Mutational analysis of a minibinder designed against protoporphyrinogen oxidase

The target was protoporphyrinogen oxidase from Bacillota.

Target sequence: MKTMIAYASKSGTAKRCAERLAARIPGSALVDLHREKPDPSGYDQVIVGGSVRIGALHRDAKQYLDGAKPVLLKKRLAIFLCAGNEEGVEKVLENNVDPELRAHAERMVSFGGELNPEHLGGFERMMMKMVTKVANSEKDKLPKLFPERVDALAELFK

Starting binder sequence: SYETVSVDEMVEYFRELVNGEDMEEDLKNKNIRKLLKALKSGDEDKVRDVIKKMADEDLDEDDFESEEDMEEYKKKMTEQFSEAAKKVIKELNN

Predicted starting complex, target first:
Amino acid sequence: MKTMIAYASKSGTAKRCAERLAARIPGSALVDLHREKPDPSGYDQVIVGGSVRIGALHRDAKQYLDGAKPVLLKKRLAIFLCAGNEEGVEKVLENNVDPELRAHAERMVSFGGELNPEHLGGFERMMMKMVTKVANSEKDKLPKLFPERVDALAELFK
Amino acid sequence: SYETVSVDEMVEYFRELVNGEDMEEDLKNKNIRKLLKALKSGDEDKVRDVIKKMADEDLDEDDFESEEDMEEYKKKMTEQFSEAAKKVIKELNN
């Protein structure tokens, strides 16, 4: 099967997750959505993902999903987020991904997030704390990455 | 576009900030410390200025459909935080 992995990354987390996917799916094409918007027509399987900040999926990933929707609905599709707020993932998908794509995608998963708390801006920190509280999330106030979820998605799309 | 929260949630955040409840990580941020100082001094204009500065520093236009959408979000959030600050400052004056 011919697989494309298209990602949009800000801090490098989504890029590293996409690279990890590509290393585990032989023959996959790895595409940075900041550089180009690839035609998905030549692929059997497509994985699209990006970083999430204060509930917003990276614009390049969102625009690609919206623009490529008619073709993506004909492909085996997975969507990933790099989102540090685990309880908010469903709302992020609902607000950022077209309902038809959400119904079509075989898998939608968050790989978690990586944030250096010392580099987190004040506005972002305040908003994320309030958004996490509204989502009733209390267990883990620091984001963490779940590389096992990357590996599970790669195994599914191998 | 970014998530929003209600003015009531913003009021609760400012109450927790003033009371020092669960704010150890927040207070590592210099702008949040400035915000706390402005709230305790009852300086509503300074609260507004700090919120605007933090939004200007943190918002990324790559997370919005357009620059206009980003500026509209900033304006809305600044006004809502200013409303929340006014309520909390009134509480501190009792």
């Amino acid at each position: 099967m011919k697989t494309m992995i298209a990602y949009a990354s800000k801090s490098g987390t989504a890029k590293r997750c996409a690279e990890r996917l590509a290393a585990r799916i032989p023959g996959s094409a790895l595409v940075d959505l900041h550089r180009e918007k690839p035609d998905p027509s030549g692929y059997d399987q497509v994985i699209v993902g990006g970083s999430v900040r204060i509930g917003a999926l990276h614009r390049d990933a969102k625009q690609y999903l919206d623009g490529a929707k008619p073709v993506l609905l004909k492909k085996r599709l997975a969507i990933f987020l790099c989102a540090g707020n685990e309880e908010g993932v469903e709302k992020v998908l609902e607000n950022n991904v077209d309902p038809e794509l959400r119904a079509h995608a075989e898998r939608m998963v968050s790989f978690g997030g990586e944030l250096n708390p010392e580099h987190l801006g004040g506005f972002e920190r305040m908003m994320m704390k309030m958004v996490t509280k509204v989502a009733n999330s209390e267990k883990d106030k620091l984001p963490k990455l779940f590389p096992e979820r990357v590996d599970a998605l790669a195994e599914l799309f191998k | 576009s970014y998530e929003t929260v209600s003015v009531d949630e913003m009021v609760e955040y400012f109450r927790e900030l003033v009371n020092g409840e669960d704010m150890e990580e927040d207070l590592k941020n210099k702008n949040i410390r400035k915000l706390l100082k402005a709230l305790k001094s009852g300086d509503e204009d300074k609260v507004r200025d700090v919120i605007k500065k933090m939004a200007d520093e943190d918002l990324d236009e790559d997370d919005f459909e357009s620059e206009e959408d980003m500026e509209e979000y900033k304006k809305k959030m600044t006004e809502q935080f200013s409303e929340a600050a006014k309520k909390v400052i009134k509480e501190l004056n009792n």

All structures and outcomes described here were computational predictions, not laboratory measurements.

The first mutant, E3L, was predicted to bind about as strongly as the starting design, which remained the baseline. In a loop near the binder's N-terminus, E3 had formed a salt bridge with target K91 and a hydrogen bond with target N95. Leucine lost both but kept the backbone hydrogen bond to target I54 and reached target M127, suggesting an even trade of polar for hydrophobic contacts.

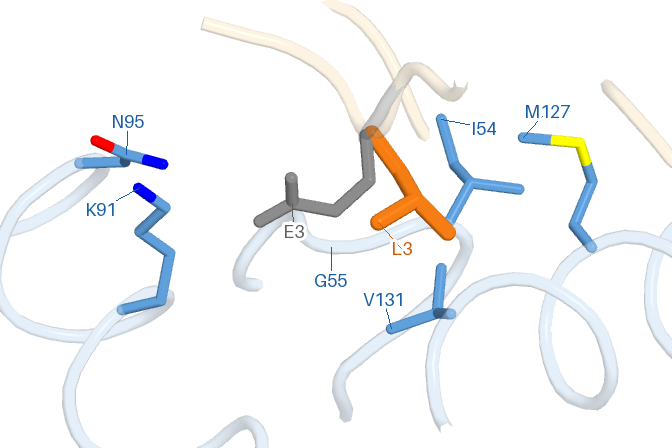
E3L, with the old side chain in gray, the new one in orange, and target I54, K91, N95, M127 and V131 in blue. The close-ups each come from a single predicted structure, whose polar contacts are dashed; the text follows the consensus of the predictions, so the two can differ.

Y13V, in helix 1, was modelled as a weaker binder than the baseline. Valine still touched target M126, K129 and M130 and added K133, but binder E3 lost its hold on target I54. The aromatic ring may have been needed to seat the binder in its original position.

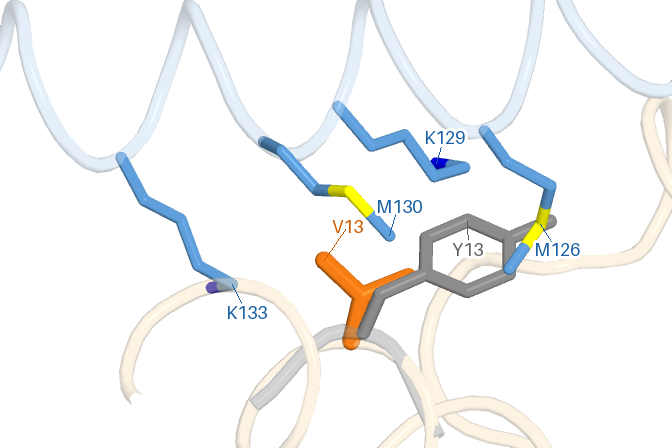
Y13V near target M126, K129, M130 and K133, with the old binder laid onto the new pose.

The pair E25D and I32V neither helped nor hurt predicted binding. In helix 2, E25 had only grazed target R125, while I32 in helix 3 had rested against target G122, R125 and M126. Neither shorter replacement kept a stable contact, although new packing elsewhere, including binder I51 against target M126, may have compensated.

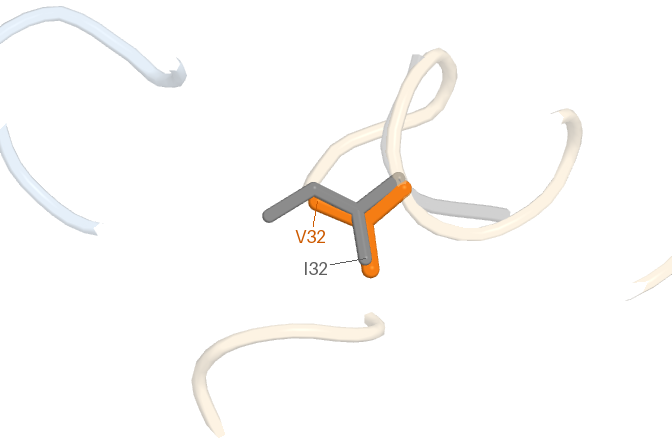
I32V, with the old binder laid onto the new pose and no target residue near enough to draw.

Combining E3L with K87E was expected to be neutral for binding. L3 again lay against target I54, M127 and V131. Position 87, in helix 5, made no lasting contact with either side chain, which probably explained why its charge could be reversed.

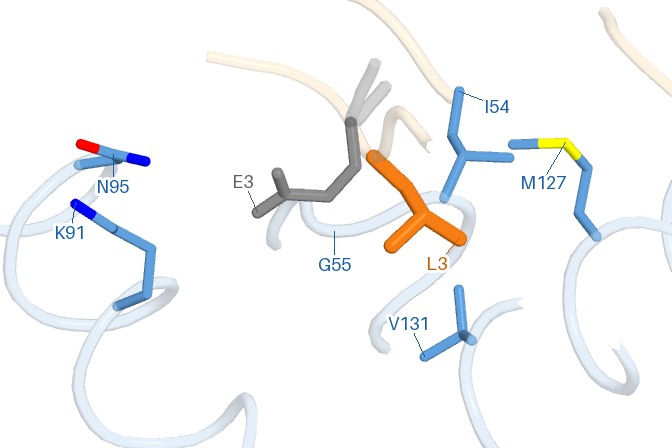
E3L in the K87E double mutant, beside target I54, M127 and V131.

The mutant carrying E3L and A55M was computed to engage the target about as strongly as the baseline did. L3 preserved the backbone hydrogen bond to target I54, and methionine at position 55 in helix 4 touched target F123, as alanine had. Binder M77 lost contact with that ring, so the added bulk may have only redistributed packing.

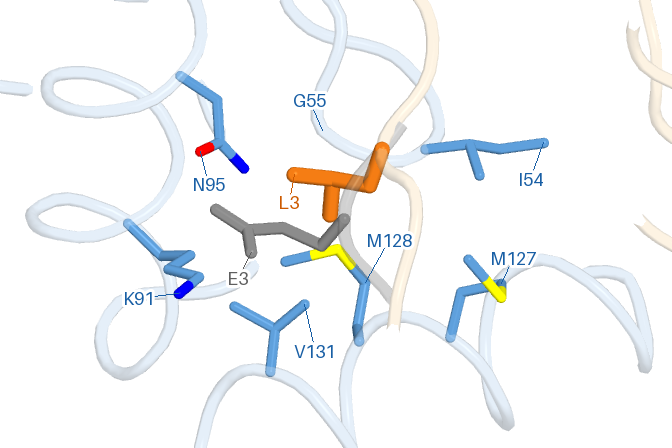
E3L in the A55M double mutant, beside target I54, G55, K91 and V131.

With E3L and L59E, the binder was impaired in predicted binding. Loop residue L59 had leaned on target F123, whereas glutamate found no stable partner; binder Y73 also left that ring, and L3 retained only target V131. Since E3L alone had been neutral, the likely cause was a charge replacing leucine beside a hydrophobic surface.

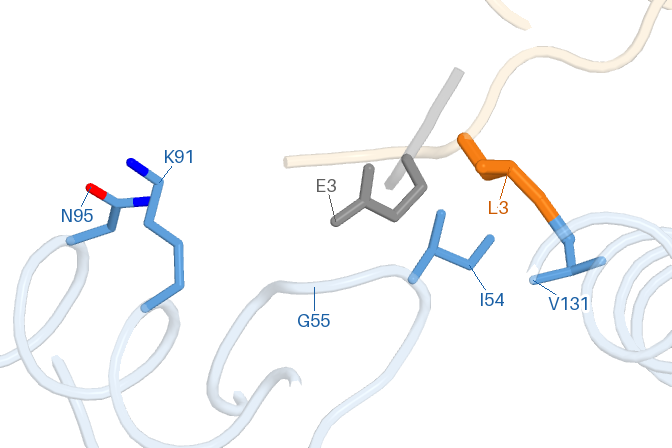
E3L in the L59E double mutant, with target I54, G55, K91, N95 and V131.

When E65D was assessed, it was predicted to bind more strongly, and it became the baseline. This loop position kept its salt bridge with target K62, and nearby binder D62 gained packing against target H58. The shorter acid may have let the loop settle more closely while preserving the charge pair.

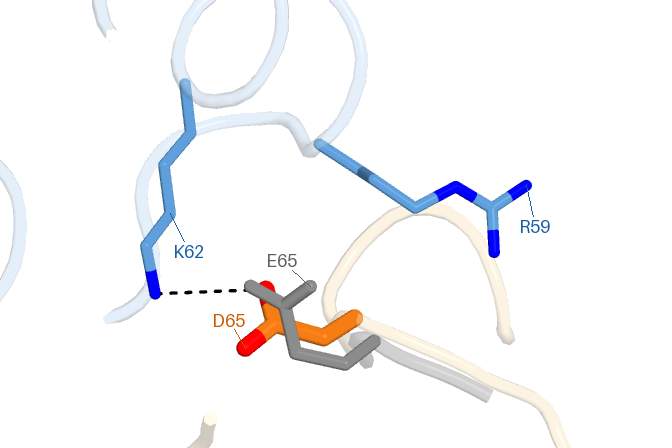
E65D beside target R59 and K62.

Adding N29Y and A55M gave a far stronger predicted binder, and both mutations joined the baseline. Loop residue N29 had merely brushed target L120, G121 and G122, but tyrosine packed against target P117, G122 and R125. Binder M54 and E57 also gained contact with target G121, while position 55 stayed on target F123. The earlier neutral result involving A55M pointed to the broad tyrosine ring as the likelier contributor, although N29Y was never tested alone.

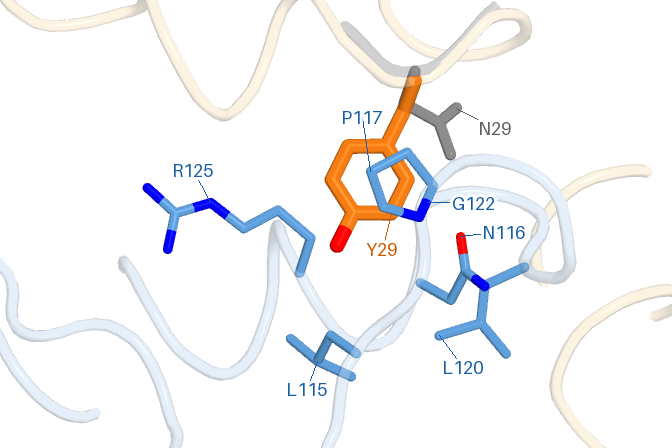
N29Y near target P117, L120, G122 and R125, with the old binder laid onto the new pose.

D62E hurt predicted binding and was not kept. The loop aspartate had packed against target H58 and held target R59 through both a salt bridge and a backbone hydrogen bond. Glutamate made only glancing contacts despite its identical charge, suggesting that side-chain length mattered here.

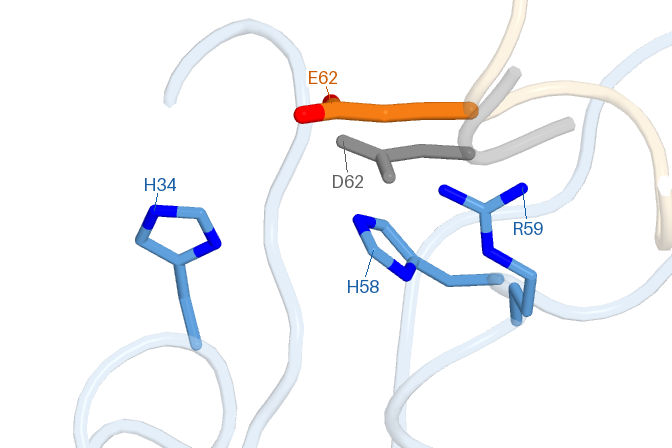
D62E beside target H34, H58 and R59.

L35H, in helix 3, was expected to be highly detrimental relative to the baseline. Leucine had only lightly touched target M126, and histidine made no stable contact, so direct interactions hardly explained so large an effect. A polar ring may have disturbed the binder's own packing, consistent with binder M54 and E57 leaving target G121.

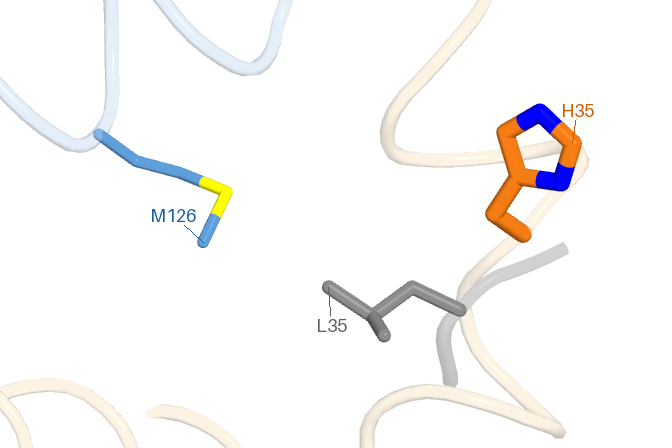
L35H with target M126.

The D60G mutant engaged the target more strongly in the prediction and became the baseline. Glycine gave up this loop position's salt bridge with target K10, but binder D62 switched its own salt bridge from target R59 to K10. Binder D58 and L59 also gained contacts with target R53. Glycine's backbone freedom may have permitted a better arrangement of the loop.

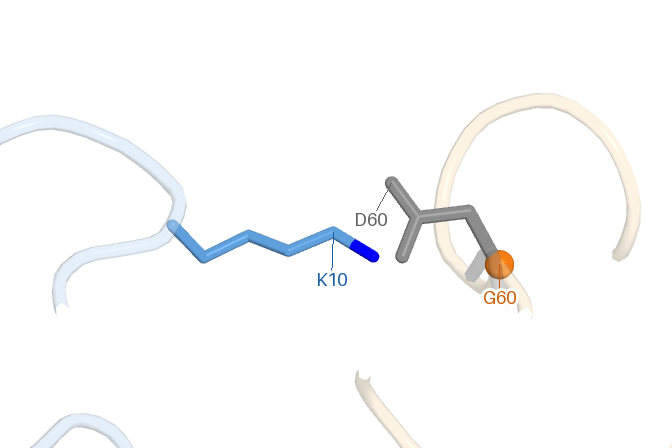
D60G beside target K10.

Carrying Y13F and E16R in helix 1, the binder was essentially unchanged in predicted binding, and the baseline stood. Phenylalanine kept the packing against target M126, K129 and M130, suggesting that the hydroxyl was dispensable. Arginine lost the salt bridge with target K133 and approached the like-charged target K129, a cost perhaps offset by new packing from binder M23 and D26.

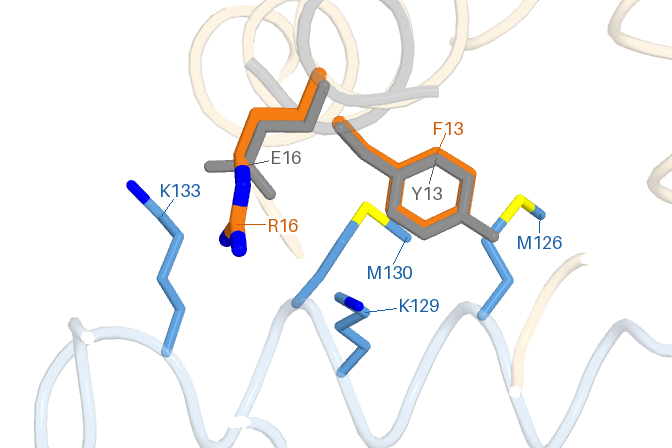
Y13F and E16R with target M126, K129, M130 and K133.

The combination of D63E and F81V was predicted to bind less strongly than the baseline. In the loop, E63 preserved the salt bridge with target K10 and the packing against target R53. In helix 5, valine lost the contacts F81 had made with target F123, M126 and M130. The missing ring seemed the likelier cause, though the mutations were not separated.

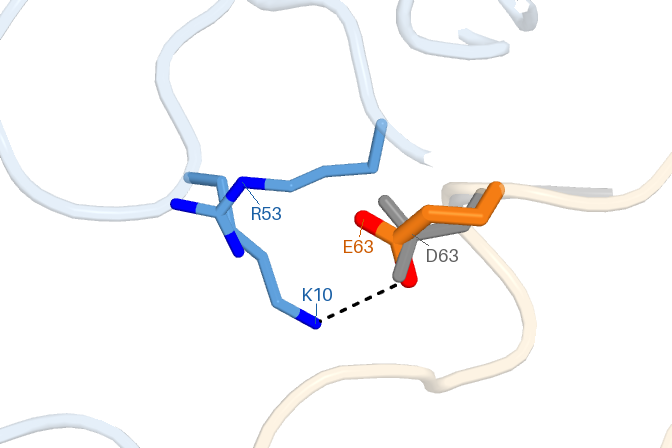
D63E in the F81V double mutant, beside target K10 and R53.

E9M, in helix 1, was computed to be a far weaker binder than the baseline. Glutamate had lain against target V134, whereas methionine met target M130. Binder V5 lost target V131, and binder M54 lost target G121. These modest shifts did not clearly account for the size of the loss.

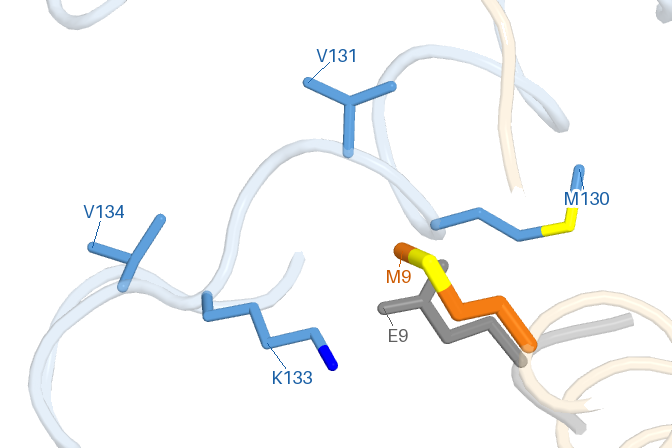
E9M with target M130, V131, K133 and V134.

D58I, in helix 4, severely hurt predicted binding. Aspartate had formed hydrogen bonds to the target backbone at G121, G122, F123 and E124, where a loop enters a helix. Exposed amide groups at the start of a helix suit a carboxylate, so D58 probably acted as a cap. Isoleucine could not do so and merely packed against target F123 and E124.

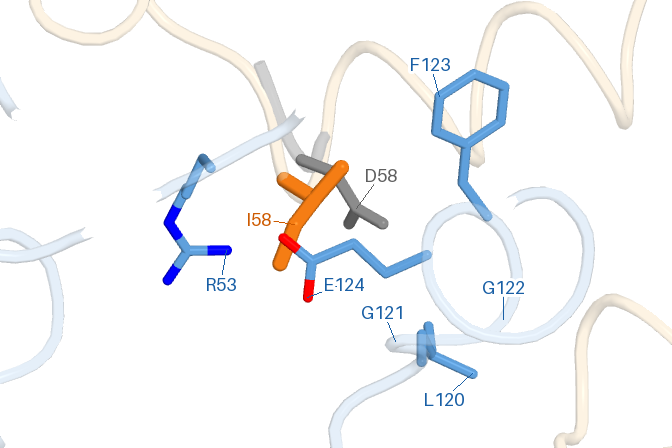
D58I beside target R53 and the segment from L120 to E124.

On the updated baseline, E3L was predicted to be neutral and was not retained. Leucine kept the backbone hydrogen bond to target I54 and exchanged contact with target G55 for M127. The main chain again seemed to matter more than the choice between these side chains.

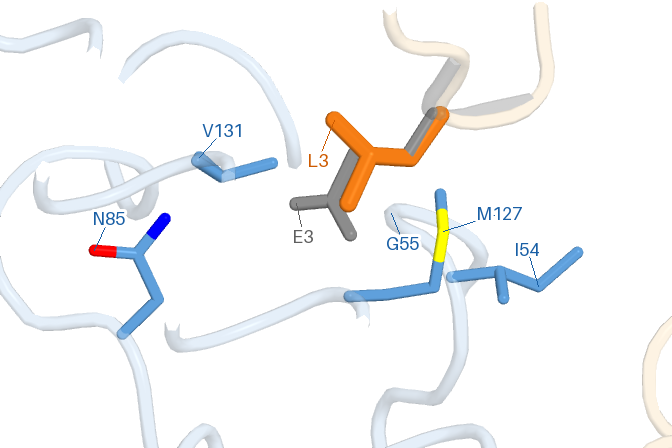
E3L with target I54, G55, N85, M127 and V131.

The D65Q mutant was modelled as engaging the target far less strongly than the baseline did. Glutamine lost the salt bridge with target K62, instead packing against target A56 and K62 and hydrogen bonding to target N96. Binder Y2 also lost target A56, and binder E3 lost target I54. Since both acids had formed the salt bridge, negative charge appeared important at this loop position.

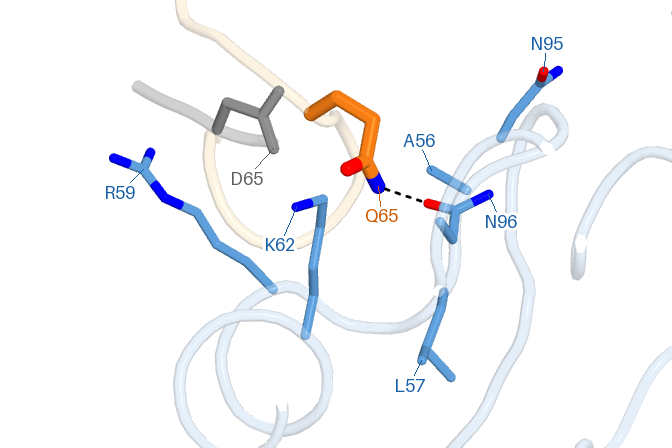
D65Q with target A56, R59, K62 and N96.

The best design overall carried N29Y, A55M, D60G and E65D. It was predicted to bind far better than the starting design, with a confidently modelled interface.

Final binder sequence: SYETVSVDEMVEYFRELVNGEDMEEDLKYKNIRKLLKALKSGDEDKVRDVIKKMMDEDLGEDDFDSEEDMEEYKKKMTEQFSEAAKKVIKELNN

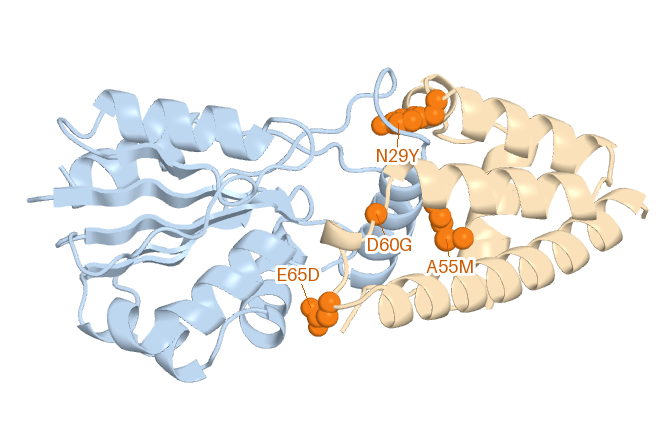
The final complex, with the target in pale blue, the binder in pale orange and the side chains that differ from the start as orange spheres.

Taken together, the predictions favored a binder that covered the target's hydrophobic helix face at F123, M126, M127 and M130. Aromatic rings at binder positions 13 and 81 and leucine at 59 appeared to serve this role, alongside methionines at 54, 55 and 77. At the start of that target helix, the predictions favored binder D58 to bond with the backbone, and probably tyrosine at 29 to cover the loop around target P117.

Opposite target K10, R59 and K62, the predictions favored an acidic binder loop, with short aspartates at 62 and 65, an acid at 63 and a flexible glycine at 60. Binder position 3 accepted glutamate or leucine, and position 87 accepted either charge. The changes to avoid were replacing the aromatic rings with valine, placing polar side chains at 35 or 59, lengthening D62, neutralizing D65, and exchanging E9 or D58 for a hydrophobic residue.